The target is a peptidase inhibitor family I36 protein from Streptomyces.

Target sequence: MTSKRSKLSRTLAAVAITACSLFSASSTVAAQAGAPAAWECGEWSFCIYSGAGGTGSRLEMRDGVYDLGGVGGGVLDNNVHSVKNISGDAWCLYDYMGYEGLLTRIQDSYTGPISASIGEKVTSVQAC

Starting binder sequence: QAKKKRKKRRYYMFPRDDKEFFEEYYEYSKEKGKAIYFRWYDAKTGKEYFVIQVEEEEEEEEEEEEQ

Predicted starting complex, target first:
Amino acid sequence: MTSKRSKLSRTLAAVAITACSLFSASSTVAAQAGAPAAWECGEWSFCIYSGAGGTGSRLEMRDGVYDLGGVGGGVLDNNVHSVKNISGDAWCLYDYMGYEGLLTRIQDSYTGPISASIGEKVTSVQAC
Amino acid sequence: QAKKKRKKRRYYMFPRDDKEFFEEYYEYSKEKGKAIYFRWYDAKTGKEYFVIQVEEEEEEEEEEEEQ
């Protein structure tokens, strides 16, 4: 510690990260190195996430995605568990590619979960 | 096997570090057809990408190779 010895005086604490490097448990990052903050979404965008709570793989869009199966190896196809809509428009989620098979509509300003029975069917999305 | 008039989409991915190539290809793609882009984050690798979706009609020829 610095000679300041403040316990956790807010600078960099034994609690958080700097403290950890002293103890060989530093390798605990195995669980999730590089995870970004939850709910990342650019302004005026619609974002969908594979994980709950705005986590996991993320697609940030301002125009419709015709086939989620074609993006990123299809990680989000049939695998949407949360969404964040700060686009200014409502967005529709569809079961089939090409904007067919409407499952639900996400109102602007919605940030939150999608039921698994719906999100695990989504293959295309577009503003509606 | 008659060719249906289907709109197909192709997806081209560019690592975030290749922003200059992404920008050039995006402008080119807009001239060849309707093209839009998305930002993709892959949690397995922790990497971000620009992804271009290019709309193609089956009767139109595919002028460009995906990159």
């Amino acid at each position: 510690m610095t000679s300041k010895r403040s316990k956790l005086s807010r600078t960099l604490a034994a609690v958080a990260i700097t403290a950890c490097s002293l103890f060989s448990a530093s390798s605990t990052v195995a669980a999730q190195a590089g995870a970004p903050a939850a709910w990342e979404c650019g302004e005026w965008s619609f974002c969908i996430y594979s994980g709950a709570g705005g986590t996991g793989s993320r697609l940030e869009m301002r125009d419709g995605v015709y086939d989620l199966g074609g993006v990123g190896g299809g990680v989000l196809d049939n695998n949407v568990h949360s969404v964040k809509n700060i686009s200014g428009d409502a967005w529709c989620l569809y079961d089939y590619m090409g904007y067919e098979g409407l499952l639900t509509r996400i109102q602007d300003s919605y940030t939150g979960p999608i039921s698994a029975s719906i999100g695990e069917k989504v293959t295309s999305v577009q503003a509606c | 096997q008659a060719k249906k008039k289907r709109k197909k989409r192709r997806y081209y991915m560019f690592p975030r570090d290749d922003k200059e190539f992404f920008e050039e290809y995006y402008e080119y793609s807009k001239e060849k057809g309707k093209a839009i882009y998305f930002r993709w984050y892959d949690a397995k690798t922790g990497k971000e990408y620009f992804v271009i979706q290019v709309e193609e009609e089956e009767e139109e020829e595919e002028e460009e190779e995906e990159q």

Every structure and every change in binding described here came from computation, not from measurement.

## Trial 1: R6I, K7V, Y11L

The mutations R6I, K7V and Y11L were predicted to weaken binding relative to the starting design. The binder's Y11 had lain against target G70 and V71 while hydrogen-bonding to the backbone of D67. Leucine kept the nonpolar contacts but had no hydroxyl for that bond. Binder positions 6 and 7 lost their faint contacts, the binder moved, and its Q53 lost hydrogen bonds to the target's G64 and Y66 backbone. The starting design remained the current lead.

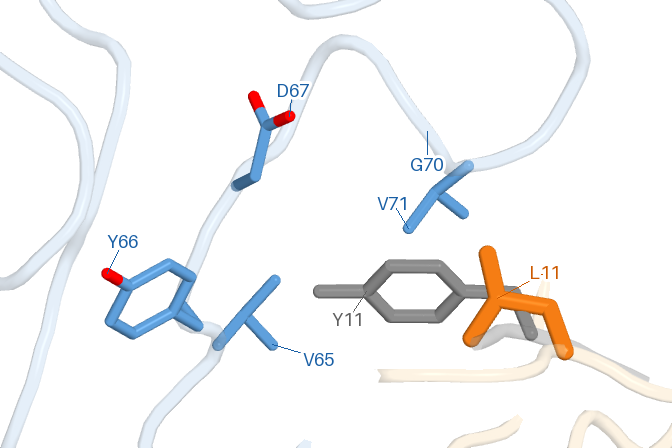
Close-up of Y11L near target Y66, D67, G70 and V71, with the old side chain gray, the new one orange and target residues blue. Here and below, any dashes link polar atoms that lie close in one sampled model; only those that persist from model to model count as bonds in the text.

## Trial 2: I36T

I36T gave a better predicted binder and became the current lead. On the binder's second strand, both isoleucine and threonine rested against target D63, so the contacts alone did not explain the gain. A smaller, less hydrophobic side chain may have been a better neighbor for the charged aspartate.

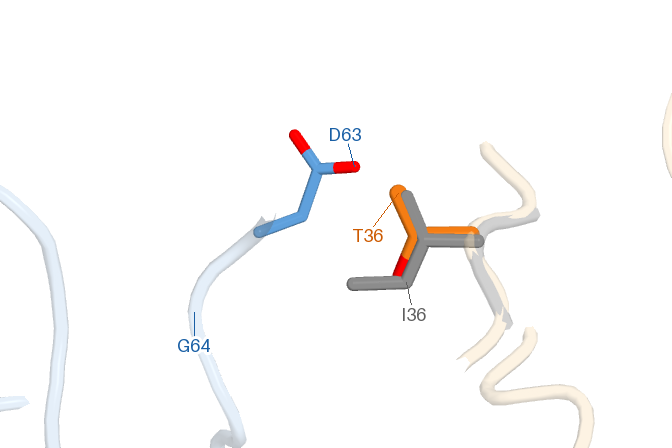
Close-up of I36T beside target D63 and G64.

## Trial 3: T36I, F38M, W40F

Together, T36I, F38M and W40F were disfavored by the calculation. Methionine at binder position 38 still met target L59, M61 and V65 but lost V71. Phenylalanine at 40 kept the tryptophan's contacts with target L59 and G72 and added V71, V75 and L76, so more contacts did not mean a better design. Undoing I36T probably contributed, and the current lead was kept.

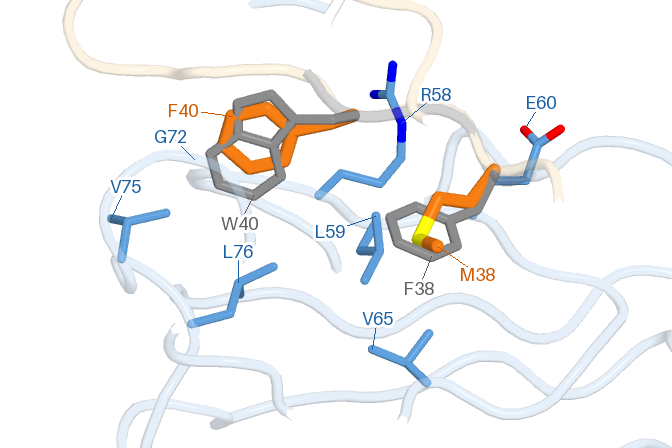
Close-up of W40F and F38M with target L59, V65, G72, V75 and L76.

## Trial 4: Y11S, D42S, E48R

With Y11S, D42S and E48R, the design was expected to be a much weaker binder and was dropped. It could not be placed reliably on the target, so its new contacts were unknown. Serine was probably too short to replace the tyrosine at binder position 11. E48R also put a positive charge where the binder had formed a salt bridge with target R58, which could have turned attraction into repulsion.

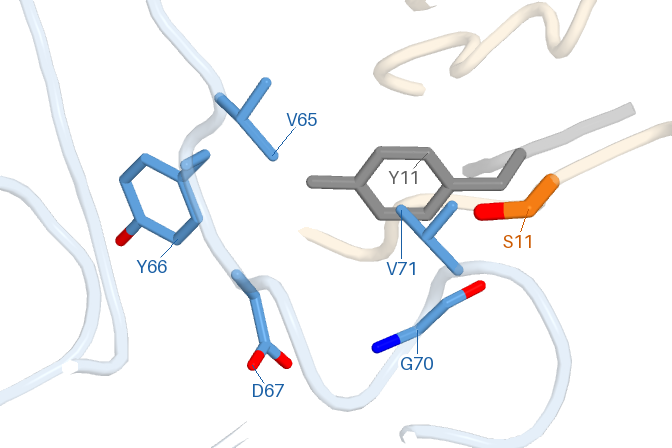
Close-up of Y11S near target D67, G70 and V71, with the variant laid onto the earlier design's pose.

## Trial 5: Y11W

Y11W made the modelled interaction much weaker and was not kept. Tryptophan touched target V71 but lost the contact with G70 and the hydrogen bond to the D67 backbone. As a lone mutation, it showed that aromatic character was not enough on this part of the binder's first strand. The site appeared to need tyrosine's particular shape and hydroxyl.

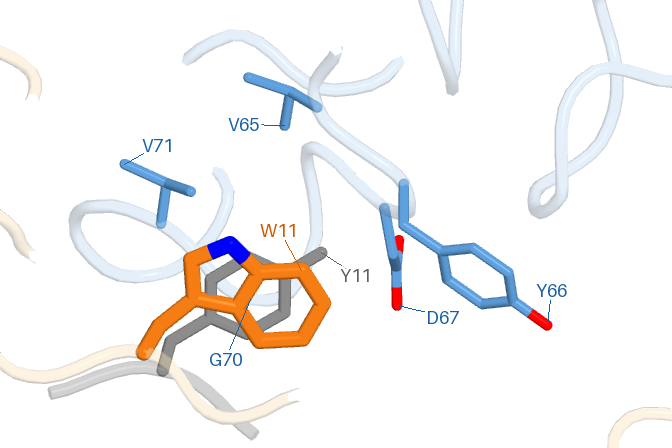
Close-up of Y11W near target D67, G70 and V71.

## Trial 6: R39N, D42I, K44E

The calculation strongly disfavored R39N, D42I and K44E, and the current lead stood. Binder N39 kept the arginine's backbone pairing and contact with target E60, while I42 and E44 only grazed target S57. These contacts did not account for the drop. Removing a positive charge beside the acidic E60 was one possible cause, but it was not tested alone.

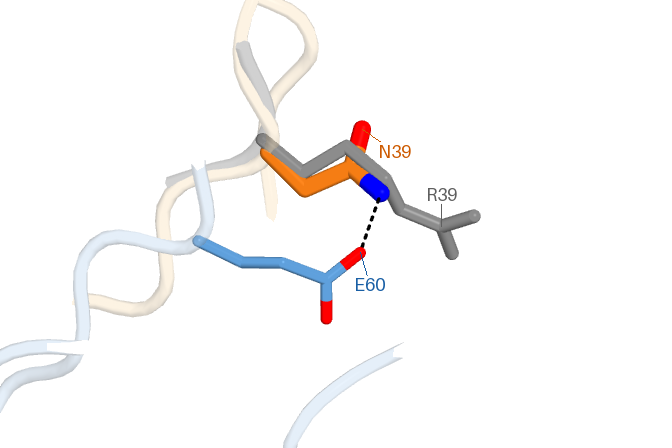
Close-up of R39N beside target E60.

## Trial 7: R9F, Y41D, K44I

R9F, Y41D and K44I left predicted binding about the same and were not adopted. Binder F9 lay against target Y66, as the arginine had. Binder D41 kept the backbone pairing with target R58 and added a salt bridge to it, but lost P36 and approached the negative E40. Meanwhile, the binder's E48 lost its own salt bridge to R58, and its R16 came near that like charge. The gains and losses may have cancelled.

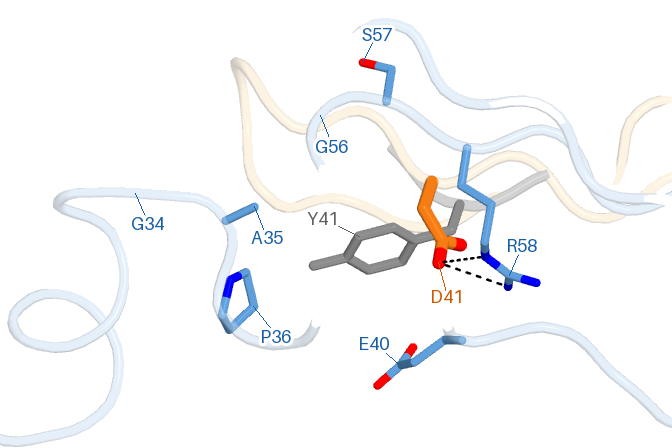
Close-up of Y41D with target P36, E40 and R58.

## Trial 8: T36V, Y41F

The pair T36V and Y41F was predicted to strengthen binding and became the current lead. Binder V36 still touched target D63, and F41 still lay against target P36 and R58 with its backbone pairing intact. Each mutation removed a hydroxyl while preserving the general shape, perhaps making those side chains easier to bury. The unchanged contacts could not show which mattered more.

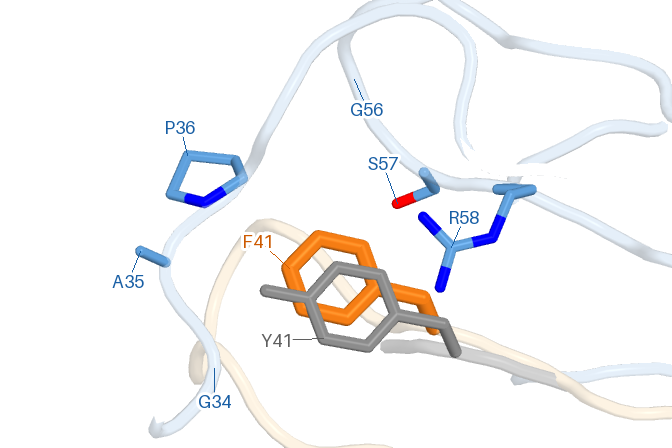
Close-up of Y41F with target P36, S57 and R58.

## Trial 9: F38N, F41Y

F38N with F41Y gave a far poorer predicted binder, so neither was retained. The binder's F38 had covered target L59, M61, G64 and V65, a largely hydrophobic patch. Asparagine kept only M61 of these, although it hydrogen-bonded to the target backbone at R62 and D63. The new bonds apparently could not repay the lost nonpolar contact. Restoring tyrosine at binder position 41 left its contacts unchanged but may have added to the cost.

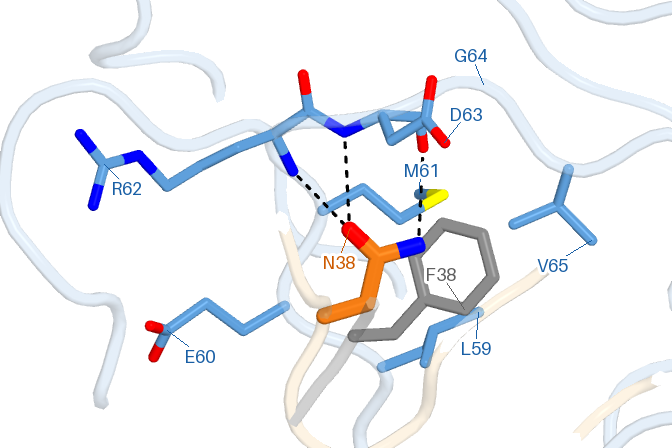
Close-up of F38N with target L59, M61, R62, D63 and V65.

## Trial 10: G46L, Q53Y

G46L and Q53Y were predicted to weaken binding greatly and were discarded. From the binder's third strand, Q53 had hydrogen-bonded to the backbone of target G64 and Y66. Tyrosine still touched Y66 but lacked the amide that made those bonds. Binder L46 merely brushed target P36, though replacing a flexible glycine could also have strained the binder.

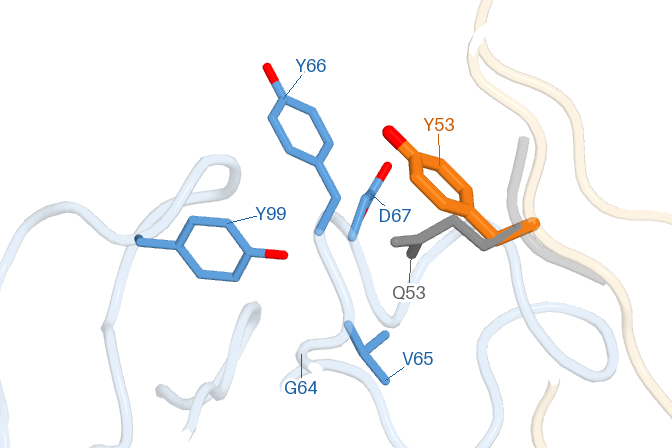
Close-up of Q53Y with target G64, V65 and Y66.

## Trial 11: F41L

F41L made no real difference to the modelled interaction, and the current lead kept phenylalanine. Leucine preserved the contacts with target P36 and R58 and the backbone pairing with R58. An aromatic ring therefore seemed unnecessary at this position.

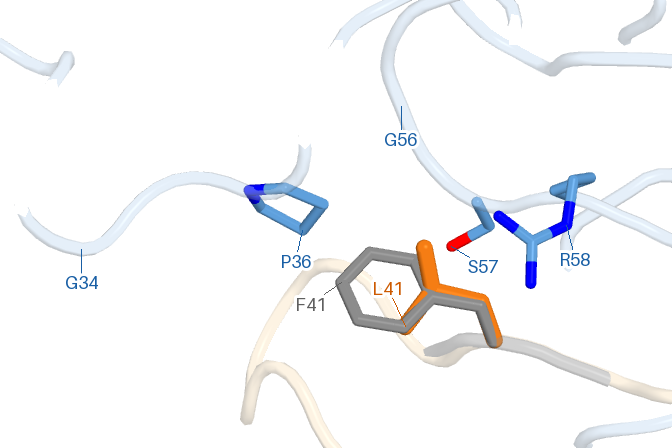
Close-up of F41L with target P36 and R58.

## Trial 12: R9V, W40L, A43E

The calculation favored R9V, W40L and A43E, and all three entered the current lead. Binder V9 kept the contact with target Y66, and E43 kept the contact with G56 and the backbone hydrogen bond to S57. Binder W40 had spread across target S57, R58, L59, V71, G72, V75 and L76, whereas leucine touched only L59. The binder's M13 now reached target G72. The large ring was evidently dispensable in this combination, although no single mutation could be credited with the gain.

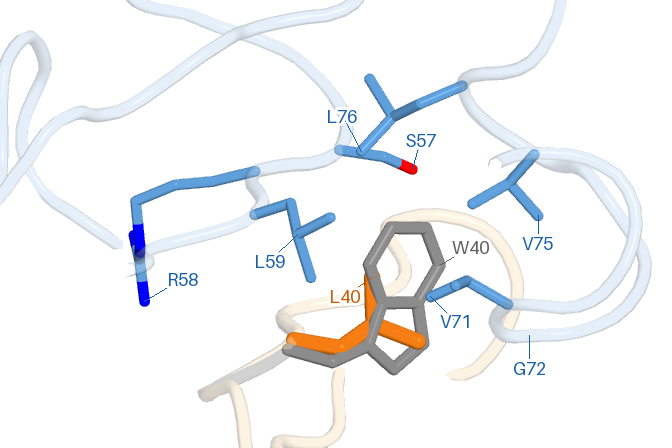
Close-up of W40L with target L59, V71, G72, V75 and L76.

## Trial 13: F38V, F41Y, D42V

The modelled interaction got weaker with F38V, F41Y and D42V, and the current lead was unchanged. Valine at binder position 38 reached target L59 and M61 but no longer G64 or V65. Contacts at binder positions 41 and 42 stayed as they were. This suggested that position 38 needed size as well as hydrophobicity, though the other mutations may have shared in the loss.

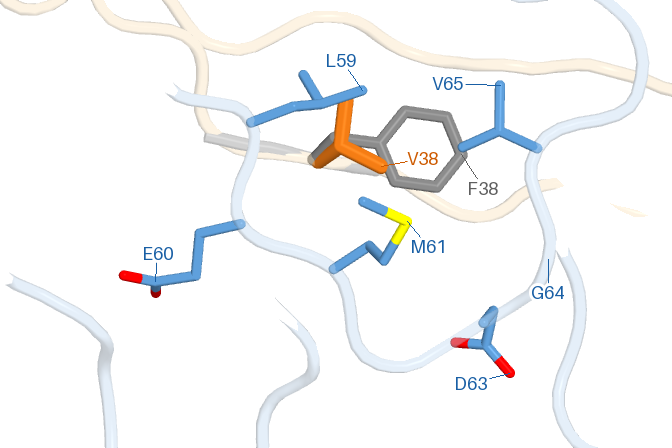
Close-up of F38V with target L59, M61, G64 and V65.

## Trial 14: V36A

V36A was expected to bind about as well as the current lead, which kept valine. Alanine still touched target D63. Together with the earlier gain from I36T, this suggested that the position needed little bulk.

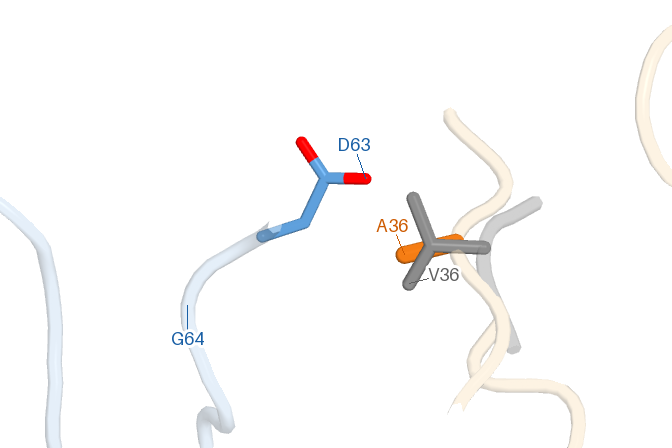
Close-up of V36A beside target D63 and G64.

## Trial 15: Y11A, F38Y

Y11A and F38Y produced a much poorer predicted binder and were set aside. Binder Y38 kept the phenylalanine's contacts and added a hydrogen bond to the backbone of target G64. Binder A11, however, lost target D67 and V71 and only skimmed G70, and the binder settled differently. Given the result for Y11W, losing Y11 was the likelier cause, and the effect of F38Y alone remained unknown.

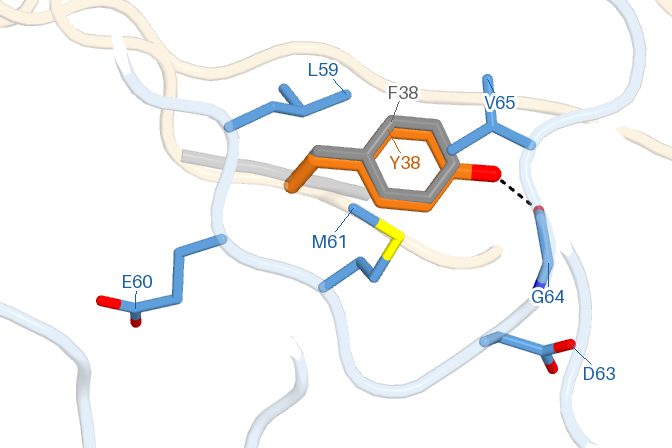
Close-up of F38Y with target L59, M61, G64 and V65.

## Trial 16: K7W, V9Y, Y11G

K7W, V9Y and Y11G were strongly disfavored by the calculation and were not carried forward. Binder W7 and Y9 both lay against target Y66. Glycine at 11 had no side chain to reach the target's D67 backbone or V71, and the binder changed position. Extra aromatic contact nearby apparently could not substitute for Y11.

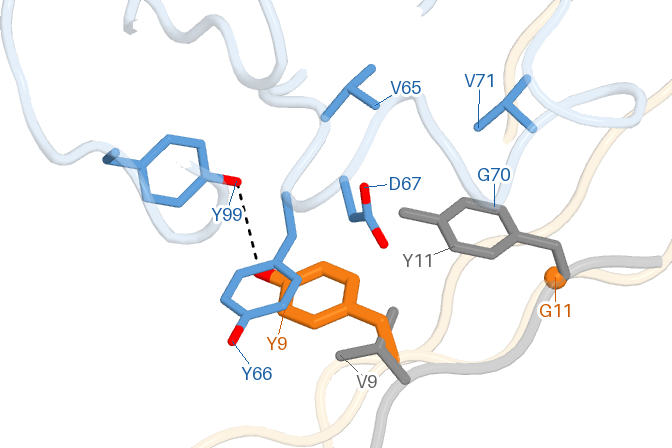
Close-up of Y11G and V9Y with target Y66, D67, G70 and V71.

## Trial 17: F41Q, Q53M

With F41Q and Q53M, the modelled interaction got far weaker, and the current lead was retained. Binder Q41 preserved the contacts with target P36 and R58. Binder M53 touched target V65 and Y66 but could not hydrogen-bond to the G64 and Y66 backbone as glutamine had. As with Q53Y, losing the amide was the likely cost, although neither replacement was tested alone.

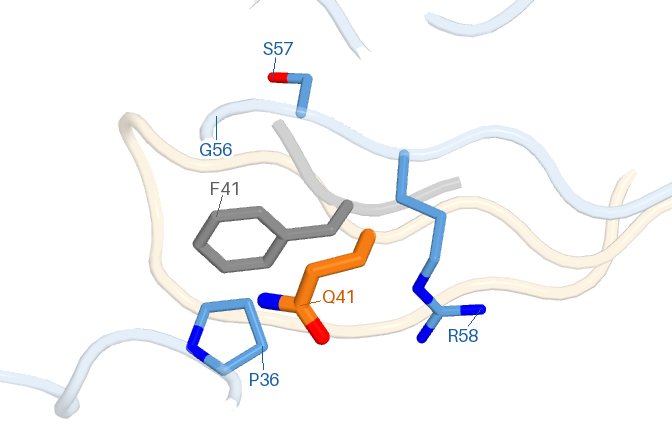
Close-up of F41Q with target P36 and R58.

## Trial 18: F41D

F41D left predicted binding essentially unchanged and was not adopted. As in trial 7, aspartate kept the backbone pairing and formed a salt bridge with target R58, but left P36 and sat near the target's E40. The binder's E48 again lost its salt bridge to R58, and its R16 came close to that arginine. The new ion pair seemed to replace the old one without adding strength.

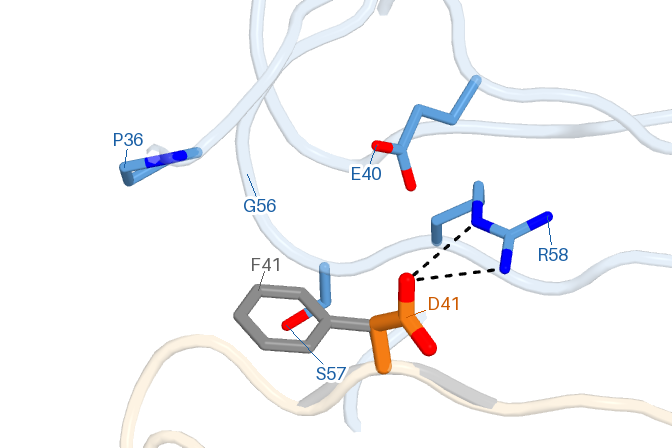
Close-up of F41D with target P36, E40 and R58.

## What the target wants from a binder

The best design came from trial 12 and differed from the start by R9V, I36V, W40L, Y41F and A43E. It was expected to be a much stronger binder than the start, and its interface was predicted with confidence.

Final binder sequence: QAKKKRKKVRYYMFPRDDKEFFEEYYEYSKEKGKAVYFRLFDEKTGKEYFVIQVEEEEEEEEEEEEQ

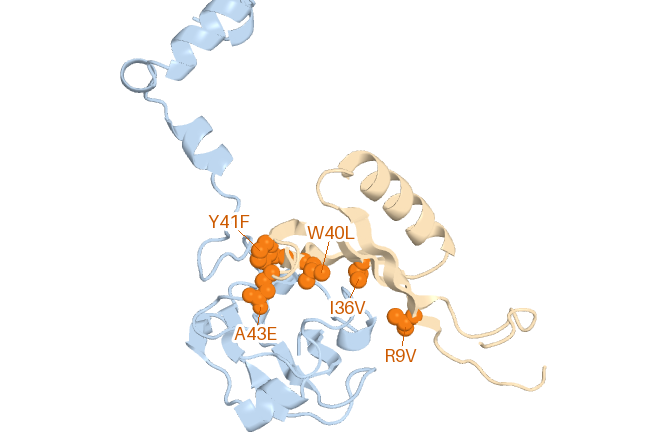
The whole final complex, with the target pale blue, the binder pale orange and the side chains that differ from the start as orange spheres.

The predictions favored a binder whose second strand paired with the target's backbone, through binder positions 39 and 41 meeting target E60 and R58. Around that pairing, they favored tyrosine at binder position 11, to cover target G70 and V71 and hydrogen-bond to the D67 backbone. They also favored a large hydrophobic ring at 38, over target L59, M61 and V65, and glutamine at 53, bonded to the target's G64 and Y66 backbone. Only position 11 among these three was tested alone.

Other binder positions allowed more choice. Position 36 did well with a small side chain beside target D63, leucine sufficed at 40 in the final combination, and 41 accepted phenylalanine, leucine or aspartate. The predictions supported keeping an acidic partner for target R58 and, less certainly, the binder's R39 beside target E60.

The changes to avoid, by these predictions, were replacing the binder's Y11, putting a smaller side chain at 38, and trading the Q53 amide for nonpolar bulk. Added contacts elsewhere did not make up for those losses.